# Minibinder variants against a Nitrosomonas integrase-domain protein

The target is an integrase DNA-binding domain-containing protein from an unclassified Nitrosomonas.

Target sequence: MAREVKKLKAVQINSLPPGTHSNGGNLLLRVRESGSRSWVFRYKQNGRPIELGLGSTDDRTLAEARETANDMRRAIFHGQSPKEVLRIEKPSKTFSEYARECIRP

Starting binder: QSLHDRLMAYAFSLPEPLRYAVGPVVFALQEYEDEGVKDWAEELRAVAEESISKAGASEEEKRRALEEVLRMIEEEAQ

A model of the two together, with the target as the first chain:
């Protein structure tokens, strides 16, 4: 029987104590002693655990963090770095914006 | 090499329909390792059977992939 994912609930996000809290699906909530709360994606690459910061809980809801984690898992099996999901979601410029700039000059 | 790494290597040897079907096995293994699941091998076999059976590949390709994945799980569980 497969284990349940989506272990966290939205009502918990602002109340969980300092520490690392797993949602499943490679998604963690990290609460610092300072009170800061951030999302982390954790996966293995070449036998080593790697963590990618996904931003503050102020900037990304639980549902949004889960969606990003799902996209990152999919990217891995496309042979892509999960970091590319973050570049697509929060680029300084999109590819289209770059293309337009190159064309104008 | 760890079972995780062997499953990853095997997945990338497969055409995309079967490669994606191995993905749930890899992620389930990682989760079971993180949580210390005692019956991890039986749980992982169940994930493999379900995911690979649904792949958009021939019955022969699915059978071969499932056999190889189950073999790797069994070897690790010994």
């Amino acid at each position: 029987m497969a284990r349940e994912v989506k272990k966290l609930k939205a009502v918990q996000i602002n109340s969980l104590p300092p520490g690392t809290h797993s949602n499943g699906g490679n998604l963690l909530l990290r609460v610092r002693e300072s009170g800061s709360r951030s999302w982390v994606f954790r996966y293995k690459q070449n036998g080593r655990p790697i963590e990618l910061g996904l931003g503050s809980t102020d900037d990304r809801t639980l549902a949004e963090a889960r969606e990003t984690a799902n996209d990152m898992r999919r990217a891995i099996f496309h042979g892509q770095s999960p970091k590319e999901v973050l570049r697509i979601e929060k680029p300084s410029k999109t590819f289209s914006e770059y293309a337009r700039e190159c064309i104008r000059p | 090499q760890s079972l995780h790494d062997r499953l990853m290597a095997y997945a990338f040897s497969l055409p995309e329909p079967l490669r994606y079907a191995v993905g749930p096995v890899v992620f389930a293994l990682q989760e079971y390792e993180d949580e210390g699941v005692k019956d991890w091998a039986e749980e992982l076999r169940a994930v493999a059977e379900e995911s690979i059976s649904k792949a958009g590949a021939s019955e022969e390709e699915k059978r071969r992939a499932l056999e190889e994945v189950l073999r790797m799980i069994e070897e690790e569980a010994q």

All structures and binding effects described here are inferred by computation rather than observed.

## Variant 1: Y20W, E33I, V37Y

With Y20W, E33I and V37Y, the binder comes out behind the starting design in the prediction. In the parent, binder Tyr20 lies against target Phe77 and hydrogen-bonds to His78, Glu33 forms a salt bridge with target Lys44, and loop residue Val37 contacts target Arg3. The variant cannot be placed reliably. Losing the hydroxyl or the negative charge could each contribute.

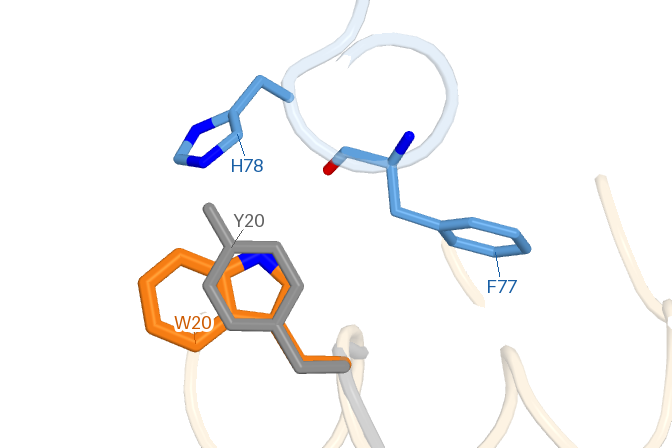
Y20W near target Phe77 and His78, overlaid on the parent's pose, with the old side chain gray, the new one orange and target residues blue. The close-ups each come from a single predicted structure, whose polar contacts are dashed; the description keeps to bonds found in a majority of the models.

## Variant 2: A11R, E43D

Substituting A11R and E43D reduces predicted binding. Binder Ala11, in helix 1, originally sits against target Phe77, while Glu43 in helix 3 reaches target Met1. No dependable complex emerges. A long, charged arginine may fit poorly in alanine's small space, although the shorter acid at position 43 could also matter.

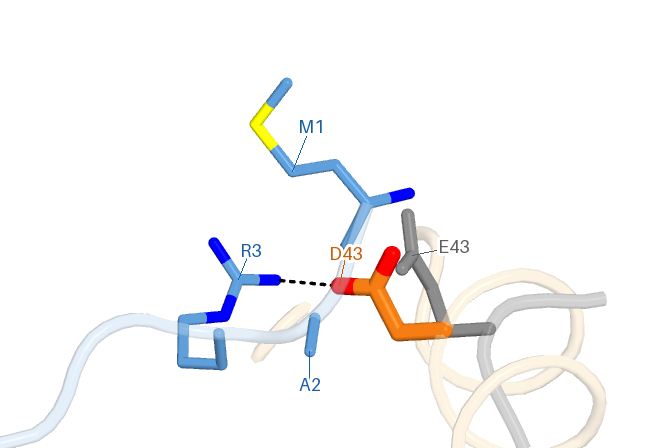
E43D beside target Met1, Ala2 and Arg3.

## Variant 3: D5Y, G23V, V26W

Together, D5Y, G23V and V26W are expected to hurt. In the parent, binder Asp5 grazes target Asn46 and Gly47, and Gly23 and Val26 in helix 2 lie by target Phe77, the glycine only just touching it. Every replacement is larger, so crowding might explain why the variant's position is uncertain.

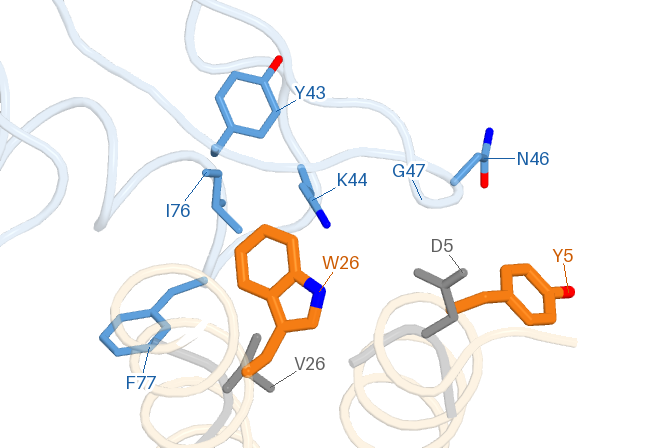
V26W and D5Y with target Lys44, Asn46, Gly47, Ile76 and Phe77.

## Variant 4: D5N, M8A, V26L

The combination D5N, M8A and V26L is inferior by the score. Binder Met8 and Val26 both meet target Phe77 in the parent, and the variant has no trustworthy binding mode. Alanine removes most of methionine's nonpolar surface, a plausible cost that cannot be separated from the larger Leu26 or the neutral Asn5.

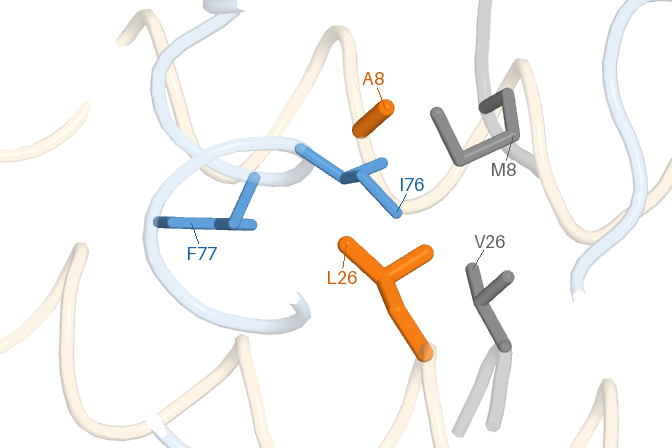
V26L and M8A near target Ile76 and Phe77.

## Variant 5: Y20S, V37L, E43Y

Predicted binding is reduced with Y20S, V37L and E43Y, and the binder's placement is unresolved. Serine keeps a hydroxyl at binder position 20 but lacks the ring that lay against target Phe77 and His78. The other substitutions enlarge side chains that met target Arg3 and Met1, so the cause may lie at either site.

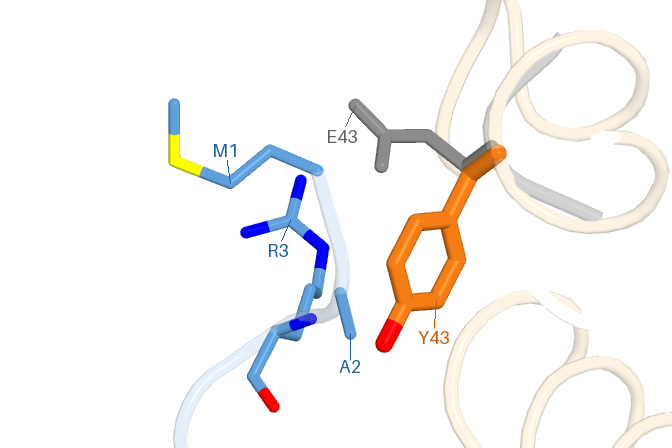
E43Y overlaid on the parent's pose, beside target Met1, Ala2 and Arg3.

## Variant 6: H4D

H4D comes out ahead in the prediction and becomes the parent. Binder His4, in helix 1, rested against target Lys44; Asp4 only brushes it, while neighboring Asp5 gains a contact with target Asn46. A negative charge near the lysine may be favorable, but no salt bridge appears at position 4, so the contacts explain the gain only partly.

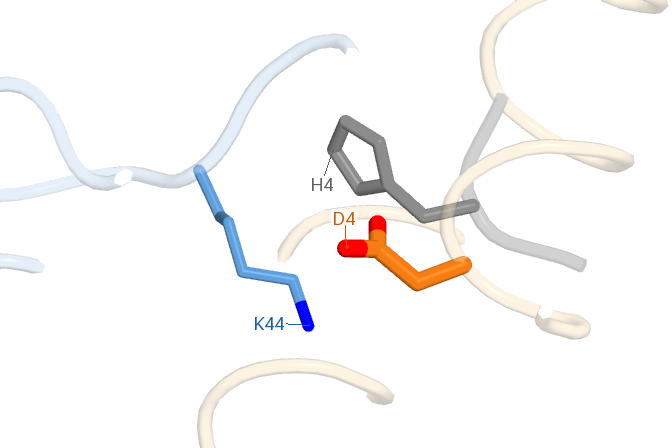
H4D next to target Lys44.

## Variant 7: F27N, V37E

F27N with V37E is expected to hurt badly. Binder Phe27, in helix 2, covers target Arg73, Ile76 and Phe77 in the parent, and the variant finds no convincing orientation. A small polar amide is probably a poor match for that largely nonpolar patch. The new acid in the loop by target Arg3 is not tested separately.

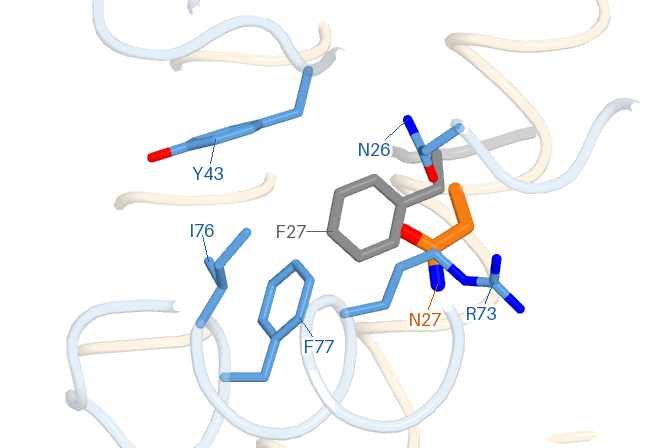
F27N among target Asn26, Tyr43, Arg73, Ile76 and Phe77.

## Variant 8: D4E, F12K

The pair D4E and F12K falls far behind in the prediction, with no reliable complex. Glutamate preserves the charge of binder Asp4 near target Lys44. Lysine is the more drastic change, replacing the helix 1 ring that lay against target Phe77 with a flexible cation, and is the likelier cause.

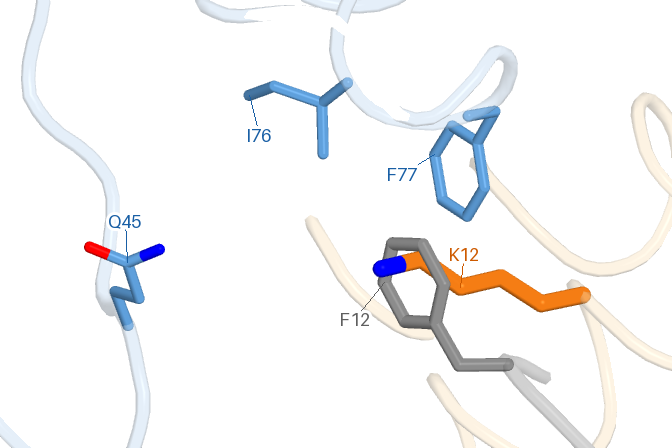
F12K near target Gln45, Ile76 and Phe77.

## Variant 9: M8L

M8L sharply reduces predicted binding. Binder Met8 contacts target Phe77, whereas the leucine variant cannot be positioned with confidence. Both side chains are hydrophobic and similar in size, which suggests that shape matters: unbranched methionine may reach and adapt to the ring in a way leucine cannot.

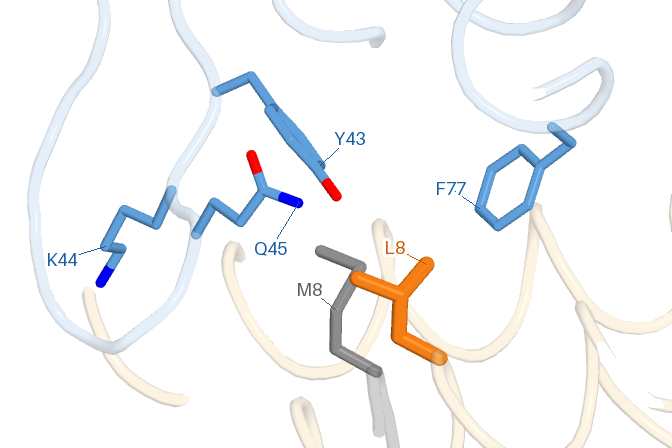
M8L with target Tyr43, Lys44, Gln45 and Phe77.

## Variant 10: R19V, Y32D

By the score, R19V with Y32D is far inferior. In the parent's helix 2, Arg19 lies along target Phe77 and Tyr32 rests against target Arg3. Both replacements are shorter and may give up those contacts, though the modelled complex is too uncertain to show which matters.

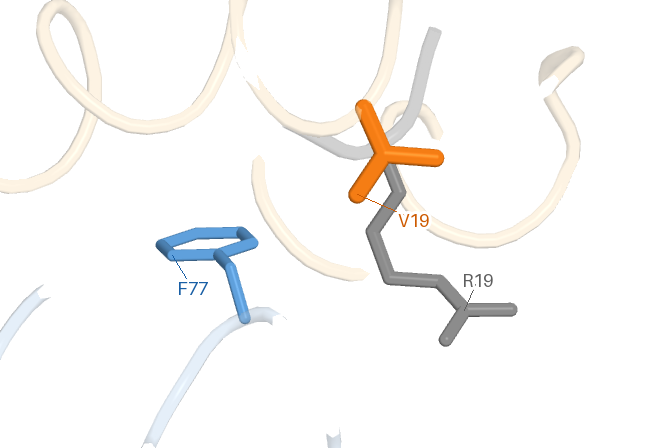
R19V beside target Phe77.

## Variant 11: P24S, F27L

Predicted binding is improved by P24S and F27L, and both carry forward. Binder Pro24 had no consistent target contact; Ser24 lightly touches Phe77. Leu27 keeps target Arg73 and Phe77 while exchanging Ile76 for Asn26. Binder Tyr20 shifts from target His78 to Arg73 and Arg74, and Ala46 reaches target Ala2, while Asp5 loses target Asn46.

Removing a proline may relax helix 2, and leucine keeps position 27 nonpolar with less bulk. Neither substitution can be credited alone.

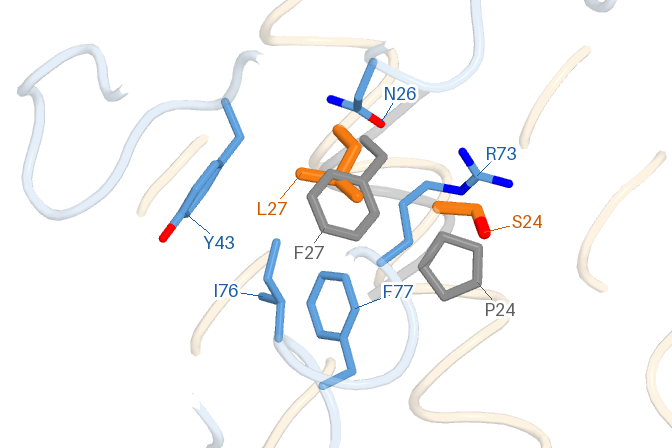
F27L and P24S with target Asn26, Tyr43, Arg73, Ile76 and Phe77.

## Variant 12: F12D, E35Q

Combining F12D and E35Q puts the binder far behind in the prediction, and its orientation is unclear. Aspartate places a charge where binder Phe12 met target Phe77, and glutamine neutralizes Glu35, which formed a salt bridge with target Arg3. Either could weaken the interface.

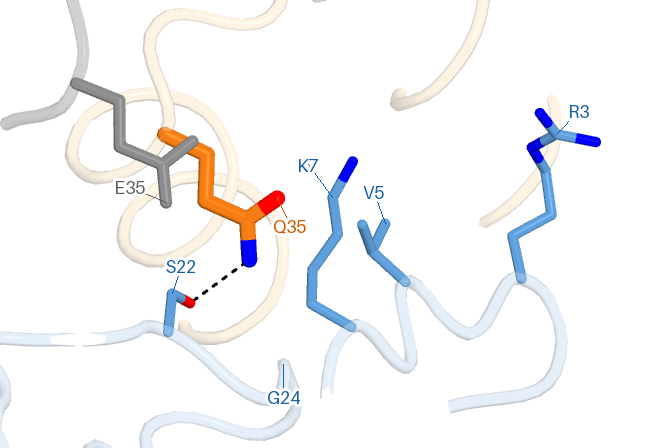
E35Q near target Arg3, Val5, Lys7, Ser22 and Gly24.

## Variant 13: M8V, Y20D

M8V and Y20D are expected to hurt severely. Binder Val8 does not maintain methionine's contact with target Phe77. Asp20 hydrogen-bonds to target His78, giving up tyrosine's hydrogen bond to Arg73 and its packing against Arg73 and Arg74. Binder Arg19 also loses its bond to the target Phe77 backbone, and Leu27 leaves target Asn26. The shorter side chains seem unable to hold the target helix as before.

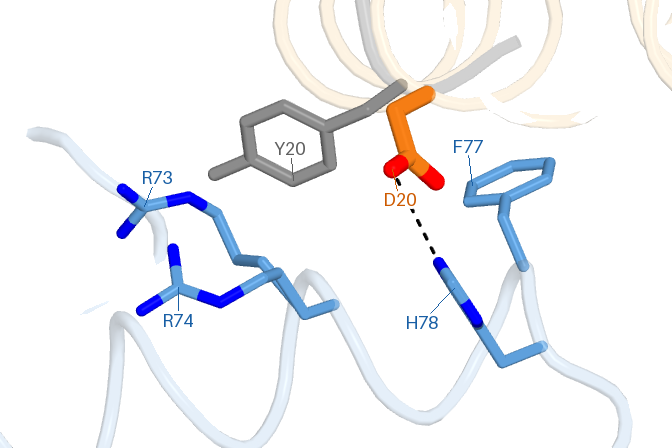
Y20D with target Arg73, Arg74, Phe77 and His78.

## Variant 14: Q30A, E33R, V37L

With Q30A, E33R and V37L, predicted binding is greatly reduced. In the parent, binder Gln30 hydrogen-bonds to the backbone of target Lys44, Glu33 pairs with that lysine's charge, and Val37 meets target Arg3. The variant lacks a credible pose. Alanine cannot make the side-chain hydrogen bond, and arginine may repel the lysine.

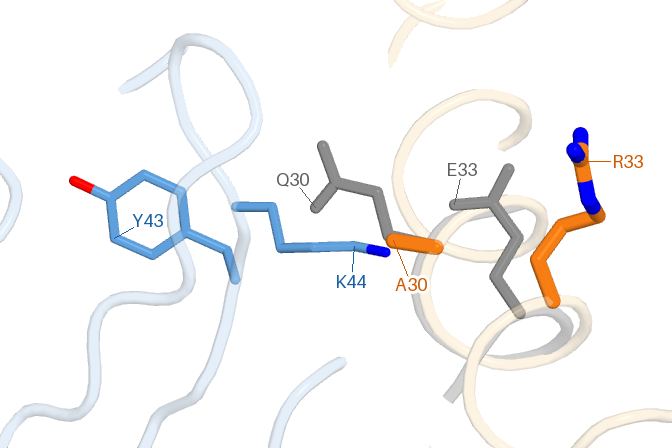
Q30A and E33R overlaid on the parent's pose, by target Tyr43 and Lys44.

## Variant 15: E35Q

On its own, E35Q is inferior by the score. Binder Gln35 hydrogen-bonds to target Ser22 in place of the salt bridge with Arg3. Contacts also disappear between binder Tyr32 and target Arg3, Ala46 and target Ala2, and Tyr20 and target Arg73. The charge probably helps secure the target's basic N-terminal segment. This loss is milder than in variant 12, implying that F12D added harm there.

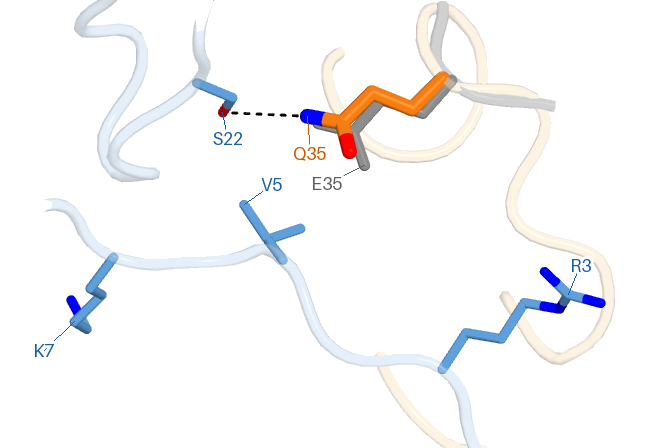
E35Q with target Arg3, Val5, Lys7 and Ser22.

## Variant 16: E16F, V26A, V47F

The set E16F, V26A and V47F comes out ahead in the prediction and forms the new parent. Binder Glu16 only skimmed target Phe77 and His78, whereas Phe16 rests against both. In helix 3, Phe47 contacts target Val5 where Val47 had grazed Ala2. Position 26 has no persistent target contact before or after.

Binder Glu43 loses a hydrogen bond to the target Arg3 backbone, and Ala46 leaves target Ala2. The added nonpolar packing plausibly outweighs this, though the individual contributions are unknown.

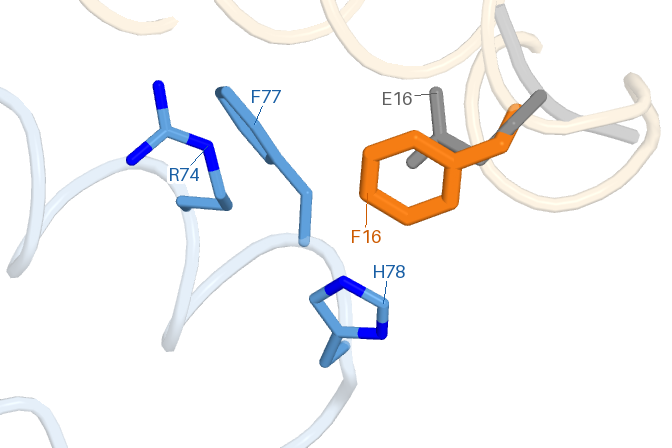
E16F near target Arg74, Phe77 and His78.

## Variant 17: F16H, R19K, Q30L

F16H, R19K and Q30L together reduce predicted binding substantially. Binder His16 only brushes target His78, and Lys19 barely reaches target Phe77, without arginine's backbone hydrogen bond. Leu30 lies along target Arg42, Tyr43 and Lys44 but cannot reproduce glutamine's bond to the Lys44 backbone.

Binder Tyr20 loses its hydrogen bond to target Arg73, and Asp34 its salt bridge with target Lys44. Fresh packing elsewhere, including binder Leu27 against target Ile76, apparently does not compensate.

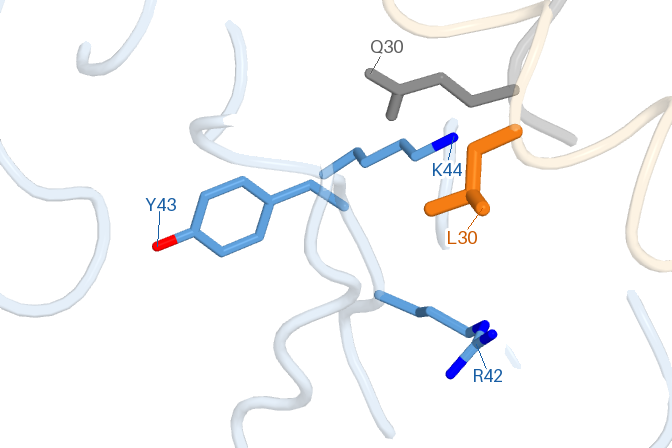
Q30L beside target Arg42, Tyr43 and Lys44.

## The resulting design

Variant 16 is the best overall, carrying H4D, E16F, P24S, V26A, F27L and V47F. It comes out far ahead of the starting binder in the prediction, with a confidently modelled interface.

Final binder: QSLDDRLMAYAFSLPFPLRYAVGSVALALQEYEDEGVKDWAEELRAFAEESISKAGASEEEKRRALEEVLRMIEEEAQ

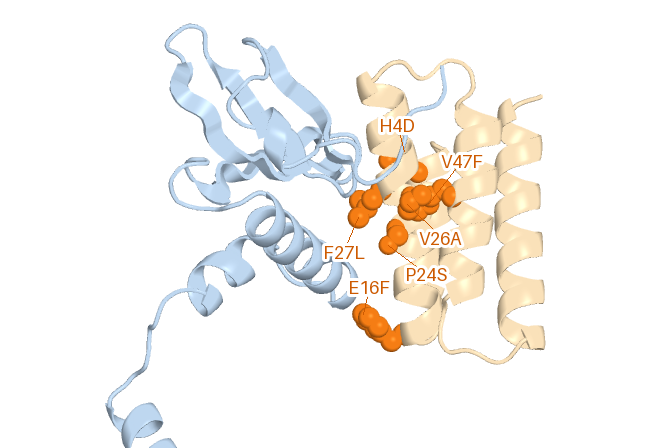
The final complex, with the target pale blue, the binder pale orange and side chains that differ from the start as orange spheres.

## What the target wants from a binder

The predictions favor a largely nonpolar surround for target Phe77, supplied by binder Met8, Phe12, Phe16, Arg19, Tyr20 and Leu27. They prefer methionine at position 8, aromatic rings at 12, 16 and 20, and a hydrophobic side chain at 27. Arg19 adds a hydrogen bond to the target Phe77 backbone, and Tyr20 one to target Arg73.

Further along helix 2, they favor polar and acidic side chains. Binder Gln30 bonds to the backbone of target Lys44, and Glu31 to that of target Gly25 and Asn26. Binder Glu33 pairs with target Lys44, Asp34 with Arg42 and Lys44, and Glu35 with Lys7 while also bonding to Ser22. Aspartate is preferred to histidine at binder position 4, and Phe47 offers a nonpolar contact to target Val5.

The clearest substitutions to avoid are M8L and E35Q, each unfavorable alone. Combined substitutions also argue, less directly, against charges at binder positions 11 and 12, small polar residues at 20 and 27, and removing the hydrogen-bonding or charged groups at 19, 30 and 33.